Side-chain changes in a minibinder against a DUF3828 protein

The target was a DUF3828 domain-containing protein, or possibly a single domain of it. Its binding site lay mostly on beta strands, with neighbouring loops and part of a helix at the rim.

Target sequence: MTNRLFMALLWPLVSLAAANDVPAPVTAAVQFNQWYIEQVARGKAPLTDYAGLSRYVTAGTLQKLKAQAALDPNDYDVPDVDMFIKAQGVGDDWQQITAVASDADAACNNVYIAFGKKQDHIVIDCMVEEGNVWKVHSVASVAFSRNLPHP

Starting binder, 65 residues: SYEWLEGLSNDELVEALKELIEELARENGLDPDGIRVVVDPDFRIPPELLIKMLEFLREAIEASQ

In silico complex, binder last:
């Protein structure tokens, strides 16, 4: 007895393309987040790997990141989350990275990156072109967590 | 239905997003503290992007229940 419209997503007629047809800013955002999560999973600190970040992040944003890292935390506010993943840690399945949408506005090609199978942690990468390479300019996120303390 | 978002500064749009997400959490019986909103200071949020962020979050919450 199911004559109700299924709550399935009405995808836009222009769906995200298959991997071989993926727009360049979407590919770049996915590659960056894959690299980033892999580094964290290997016990590395990609947030301070400026040489590695320079392949994926704009020069201006990298300079802001360096300047912020040089501030005395006794004199300035320190971010309580990682800039790129917008979290204090990485979930167990966050190497599963999905670009779930993208759109362009006057400032950015925005790429919506979901981490994990539940896709309940989403960052939005503002992608811009620098020297014919798509790079991360800035990041926003909304997420919810079901990781309440349990025994 | 989002005309009240027009003319808001980026900081005001970030605060509006936080308020709308808290309401979404209450509607779904979730603890608002389990929802985190973090935006870089120079990240631009036009009203249309804000609405899309809310739609994706709502769908993710529904799919996880």
């Amino acid at each position: 007895m199911t004559n109700r419209l299924f709550m399935a997503l009405l995808w836009p007629l222009v769906s995200l393309a298959a991997a071989n047809d993926v727009p360049a800013p979407v590919t770049a955002a996915v590659q960056f987040n894959q690299w980033y999560i892999e580094q964290v999973a290997r016990g590395k600190a990609p947030l301070t790997d400026y040489a590695g970040l320079s392949r994926y992040v704009t020069a201006g944003t990298l300079q802001k990141l360096k300047a912020q890292a040089a501030l005395d935390p006794n004199d300035y506010d320190v971010p309580d989350v990682d800039m790129f993943i917008k979290a204090q840690g990485v979930g167990d399945d966050w190497q599963q990275i999905t670009a779930v949408a993208s759109d362009a506005d006057a400032a950015c090609n925005n790429v919506y990156i979901a981490f994990g199978k539940k896709q309940d942690h989403i960052v939005i990468d503002c992608m811009v072109e620098e020297g014919n390479v798509w790079k991360v300019h800035s990041v926003a996120s909304v997420a919810f967590s079901r990781n309440l303390p349990h025994p | 239905s989002y005309e009240w978002l027009e003319g808001l500064s980026n900081d005001e749009l970030v605060e509006a997003l936080k308020e709308l997400i808290e309401e979404l959490a209450r509607e779904n019986g979730l603890d608002p503290d389990g929802i985190r909103v973090v935006v870089d200071p120079d990240f631009r949020i036009p009203p249309e992007l804000l609405i899309k962020m809310l739609e994706f979050l709502r769908e993710a919450i529904e799919a996880s229940q």

All structures and binding outcomes here came from prediction, and none was measured. Each candidate was made from, and compared with, the template, meaning the best design up to that point.

Candidate 1 changed glycine 34 and valine 39 to tyrosine. Gly34, in a binder loop, had formed a backbone hydrogen bond with target Ser145, while Val39, on the binder's strand, had touched target Ala140. Adding the tyrosines was predicted to weaken binding, and the template stood. No reliable pose emerged. The rings may have been too bulky, or the loop may have needed glycine's flexibility.

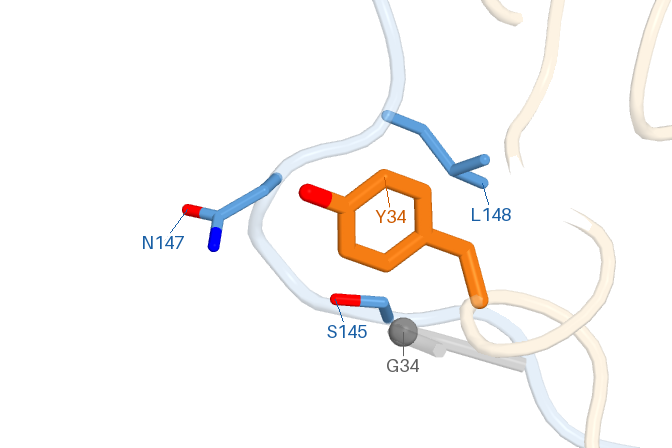
Glycine 34 to tyrosine near target Ser145 and Asn147, with the old residue gray, the new orange and the target blue. In every panel, a dashed line is a polar contact in that particular model; some don't hold up in repeat predictions, and the text doesn't count them.

Candidate 2 changed arginine 36 to lysine on the strand. Arg36 had made a salt bridge with target Asp80 and a backbone hydrogen bond with target Ala143. With lysine, the modelled interface became far stronger, and this candidate became the template. The backbone bond survived, but the salt bridge disappeared, as did binder Leu49's contact with target Tyr112. The contacts did not explain the gain.

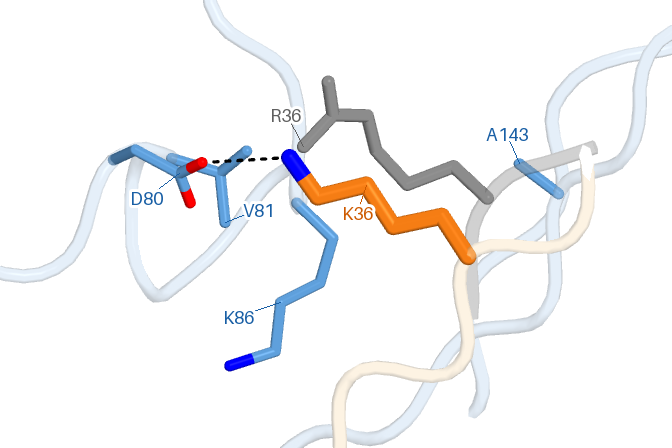
Arginine 36 to lysine, with target Asp80 and Ala143.

Candidate 3 changed leucine 30 to glycine and isoleucine 35 to valine. Leu30, in a loop, had no lasting target contact, and Ile35, on the strand, had rested against target Phe144. This binder was predicted to underperform the template badly, and it could not be placed with confidence. Both changes removed nonpolar bulk, which may have loosened the binder's fold or its hold on target Phe144.

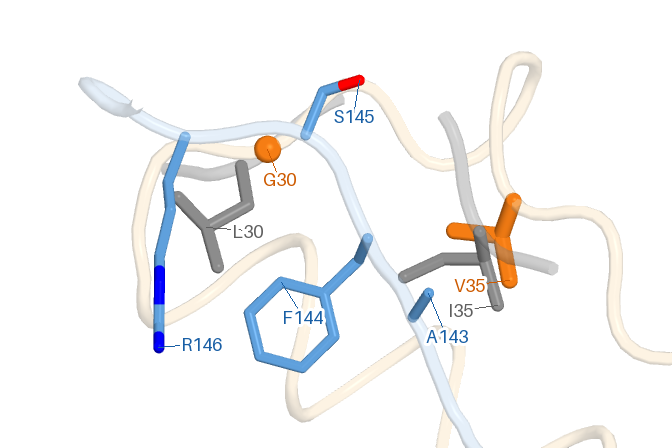
Leucine 30 to glycine and isoleucine 35 to valine, overlaid on the template's pose near target Phe144 and Arg146.

Candidate 4 changed aspartate 40 to tyrosine and aspartate 42 to glutamine, in the loop after the strand. Asp40 had formed a salt bridge with target Lys86, hydrogen-bonded to the backbone of target Val139 and touched target Met83 and Ser138. Asp42 had paired with target Lys64. With these changes, predicted binding was severely compromised. No dependable pose remained, plausibly because both target lysines lost their acidic partners.

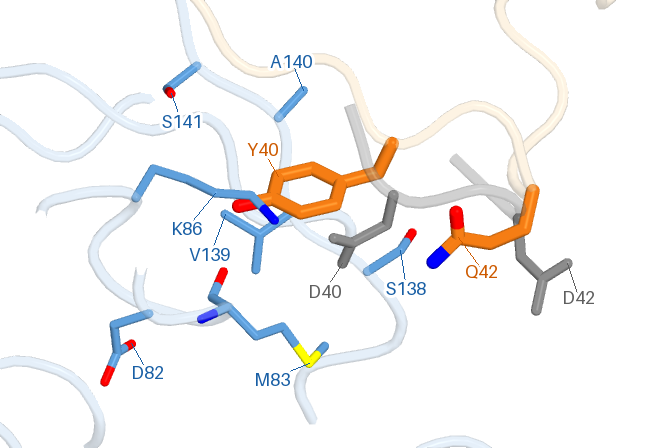
Aspartate 40 to tyrosine and aspartate 42 to glutamine, overlaid on the template's pose near target Lys86 and Val139.

Candidate 5 changed isoleucine 21 to alanine in the first helix and leucine 57 to phenylalanine in the second. Both old residues had leaned on target Val142. The swap left a far stronger predicted binder, which became the template. Ala21 only grazed that valine, while Phe57 spread across target Val142, Ala143 and Phe144. Binder Leu17, Lys52 and Ala60 gained contacts with target Val142, Tyr112 and Asp120, respectively. Alanine may have made room for the ring, but neither change was tested alone.

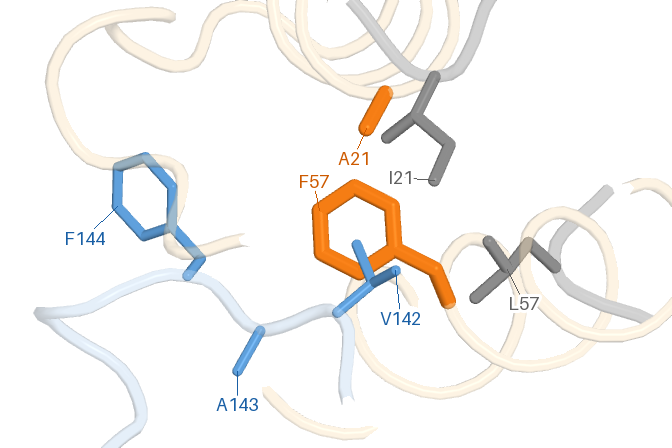
Isoleucine 21 to alanine and leucine 57 to phenylalanine, with target Val142, Ala143 and Phe144.

Candidate 6 changed valine 38 to threonine on the strand. Val38 had touched target Val81 and Lys86 and formed a backbone hydrogen bond with target Ser141. In this variant, the computed interaction was weakened. Thr38 kept the other contacts but lost target Val81, suggesting that a hydroxyl was a poor substitute for a methyl against that nonpolar side chain.

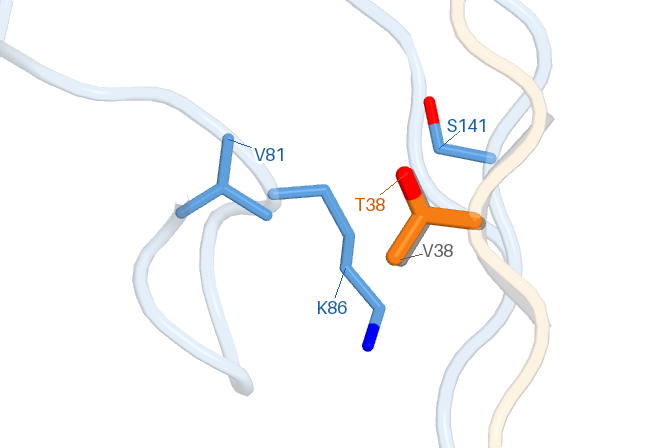
Valine 38 to threonine near target Val81, Lys86 and Ser141, with the template overlaid on the new pose.

Candidate 7 changed methionine 53 to leucine in the second helix. Met53 had reached target Ile124, Ala140 and Ser141. Introducing leucine was expected to make binding much weaker. Of those partners, Leu53 retained only Ile124. Both side chains are hydrophobic, so leucine's shape probably fitted this space less well.

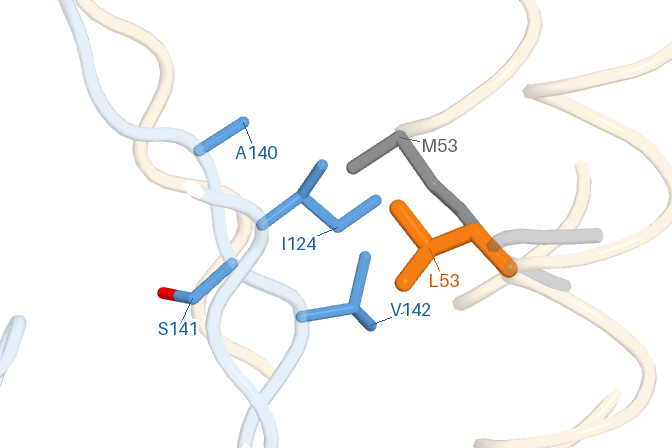
Methionine 53 to leucine, with target Ile124, Ala140 and Ser141.

Candidate 8 changed aspartate 42, the loop partner of target Lys64, to leucine. Under this change, the modelled interface became far weaker, and no credible pose was found. Leucine is close to aspartate in size but uncharged, so the lost salt bridge was the likely cause.

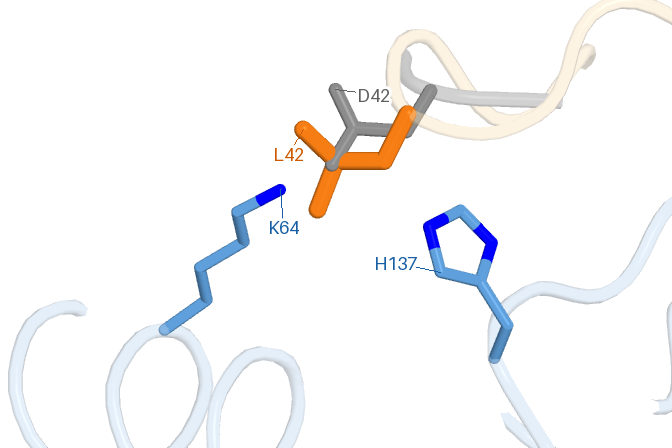
Aspartate 42 to leucine, overlaid on the template's pose near target Lys64 and His137.

Candidate 9 changed aspartate 40 to glutamate and aspartate 42 to lysine. The aspartates had paired with target Lys86 and Lys64, respectively. This binder fell far short of the template in predicted binding and had no reliable pose. Lys42 may have repelled target Lys64, and the longer Glu40 may have fitted poorly, though losing Asp42 could have been enough.

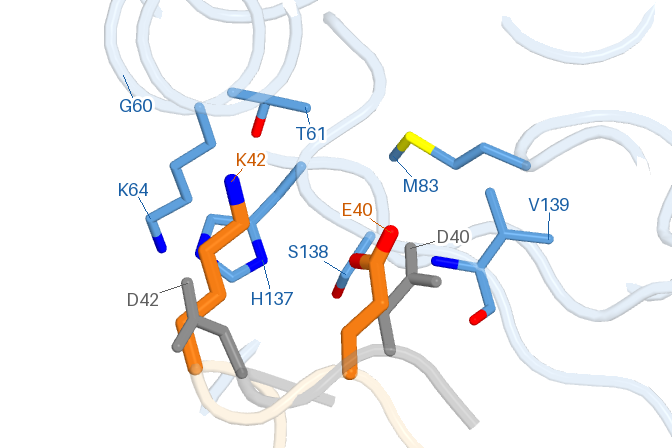
Aspartate 40 to glutamate and aspartate 42 to lysine, overlaid on the template's pose near target Lys64 and Val139.

Candidate 10 changed phenylalanine 56 to tryptophan and serine 64 to threonine in the second helix. Phe56 had lain against target Val100, Ala101, Tyr112 and Ile122, and Ser64 had hydrogen-bonded to target Asn147. With both changes made, computed binding was greatly impaired. Trp56 kept the same neighbours, Thr64 traded the hydrogen bond for contact with target Phe144, and binder Ala60 left target Asp120. The larger ring may have nudged the helix, but either change could have been responsible.

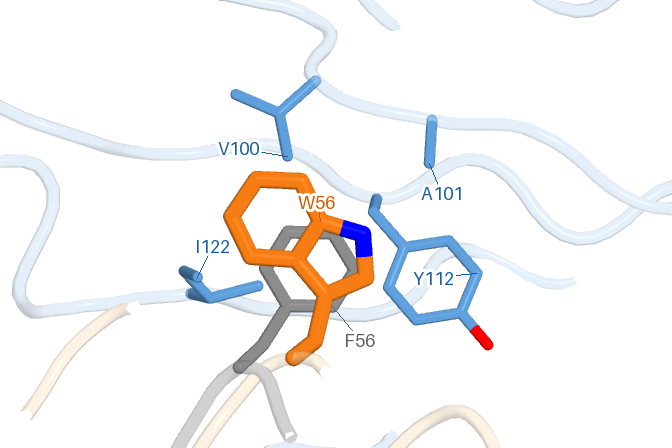
Phenylalanine 56 to tryptophan, with target Val100, Tyr112 and Ile122.

Candidate 11 changed phenylalanine 57, which had covered target Val142, Ala143 and Phe144, to histidine. Swapping in histidine left a much weaker predicted binder, with no trustworthy pose. Its smaller, polar ring was probably ill suited to this hydrophobic patch.

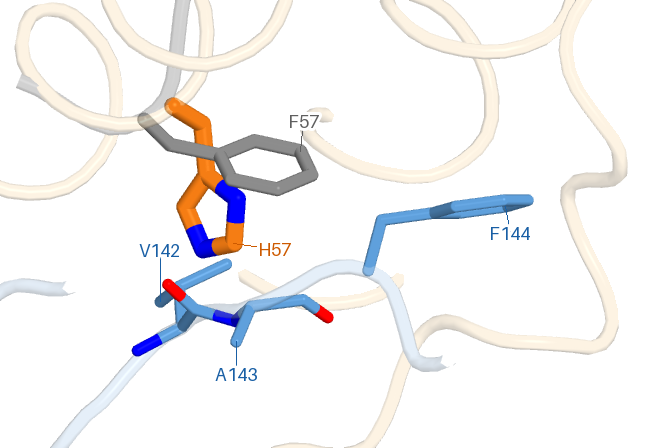
Phenylalanine 57 to histidine, overlaid on the template's pose near target Val142 and Phe144.

Candidate 12 changed phenylalanine 57 to aspartate, over the same target patch. In this variant, the predicted interaction was sharply weakened, and the binder's placement was uncertain. Burying a charge against nonpolar side chains would likely have been costly.

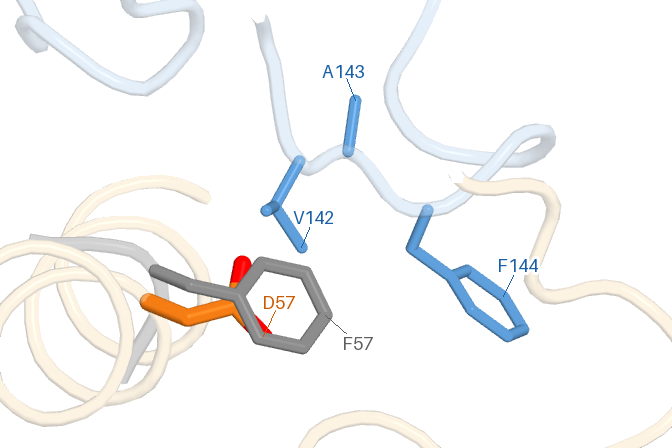
Phenylalanine 57 to aspartate, overlaid on the template's pose near target Val142 and Phe144.

Candidate 13 changed methionine 53 to glycine and phenylalanine 56 to tyrosine. Met53 had touched target Ile124, Ala140 and Ser141, and Phe56 the patch around target Tyr112. Adding the pair was predicted to make binding far weaker. No convincing pose resulted. Glycine offers no side chain and tends to destabilize helices, which may explain the loss, although tyrosine's hydroxyl could have contributed.

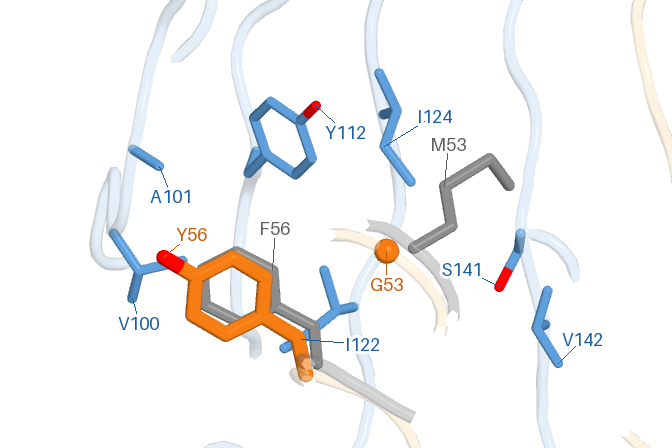
Methionine 53 to glycine and phenylalanine 56 to tyrosine, overlaid on the template's pose near target Tyr112 and Ile124.

Candidate 14 changed alanine 63 to lysine near the end of the second helix. Ala63 had only brushed target Lys118 and Asp120. With lysine, the modelled interface became neither clearly stronger nor weaker, and the template was kept. Lys63 skimmed the same residues and target Gln119, probably too far out on the rim to matter.

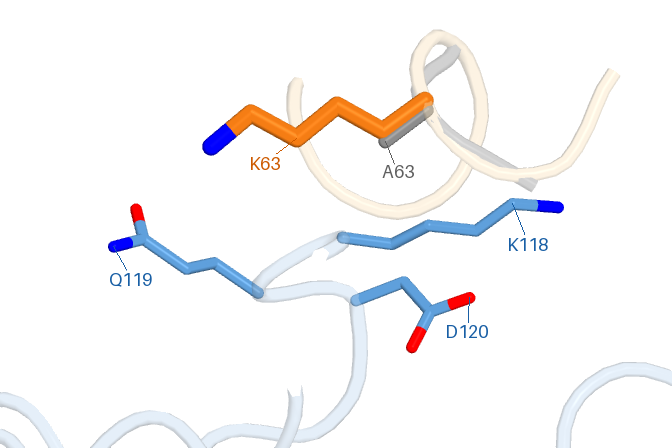
Alanine 63 to lysine, with target Lys118, Gln119 and Asp120.

Candidate 15 changed lysine 36 to glutamate and phenylalanine 57 to tyrosine. In this template, Lys36 had paired with target Asp80, touched target Ser145 and bonded to the backbone of target Ala143, while Phe57 had spanned target Val142 to Phe144. This binder roughly matched the template in predicted binding and was not carried forward. The pose shifted, with Glu36 keeping only the backbone bond and Tyr57 only target Phe144. Tolerance of the reversed charge suggested that this salt bridge was dispensable.

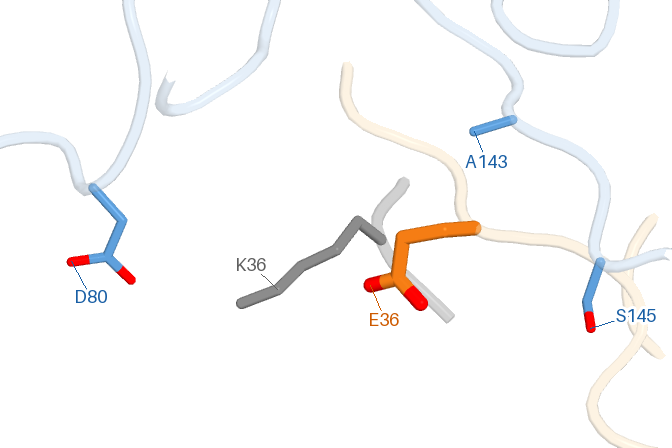
Lysine 36 to glutamate, with target Asp80, Ala143 and Ser145.

Candidate 16 changed methionine 53 to threonine and phenylalanine 57 to leucine. Met53 had contacted target Ile124, Ala140 and Ser141, and Phe57 target Val142 to Phe144. With these changes, predicted binding improved, and this candidate became the template. Thr53 hydrogen-bonded to target Tyr112 and touched target Ile124, while Leu57 met target Val142 and Phe144. Binder Ala60, Ile61 and Ser64 also closed onto that phenylalanine. The new bond and closer helix packing may both have helped, but the changes were not separated.

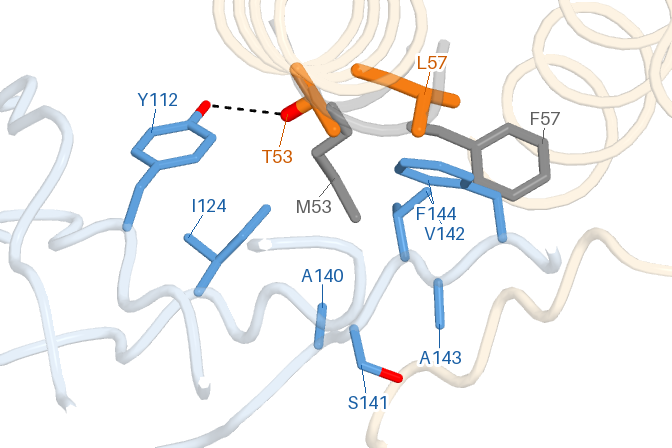
Methionine 53 to threonine and phenylalanine 57 to leucine, with target Tyr112, Ile124, Val142 and Phe144.

Candidate 16 was the best overall, with a confidently modelled interface and far better predicted binding than the start. It carried Ala21, Lys36 and Thr53, with position 57 back at leucine.

Final binder: SYEWLEGLSNDELVEALKELAEELARENGLDPDGIKVVVDPDFRIPPELLIKTLEFLREAIEASQ

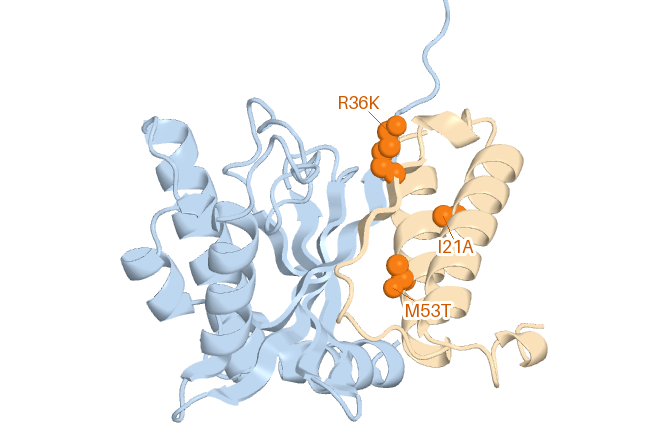
The final complex, with the target pale blue, the binder pale orange and side chains that differ from the start as orange spheres.

The predictions favored a binder whose backbone at positions 34, 36, 38 and 40 paired with target Ser145, Ala143, Ser141 and Val139. Along that stretch they preferred lysine to arginine at 36 and valine to threonine at 38. They also favored keeping Asp40 and Asp42 opposite target Lys86 and Lys64, although only Asp42 was tested alone. Binder Ile35 and Phe43 supplied nonpolar packing against target Phe144 and Ile124, respectively.

On the binder's second helix, the predictions favored leucine or phenylalanine at 57, over target Val142 and Phe144. Position 53 did well as methionine alongside Phe57, and the pairing of Thr53 with Leu57 did better. The choices to avoid were histidine or aspartate at 57, leucine at 53 alongside Phe57, and loss of the acid at 42. Glycine at 30 or 53, tyrosine at 34 or 39 and larger side chains at 56 were also suspect, though they appeared only in paired changes.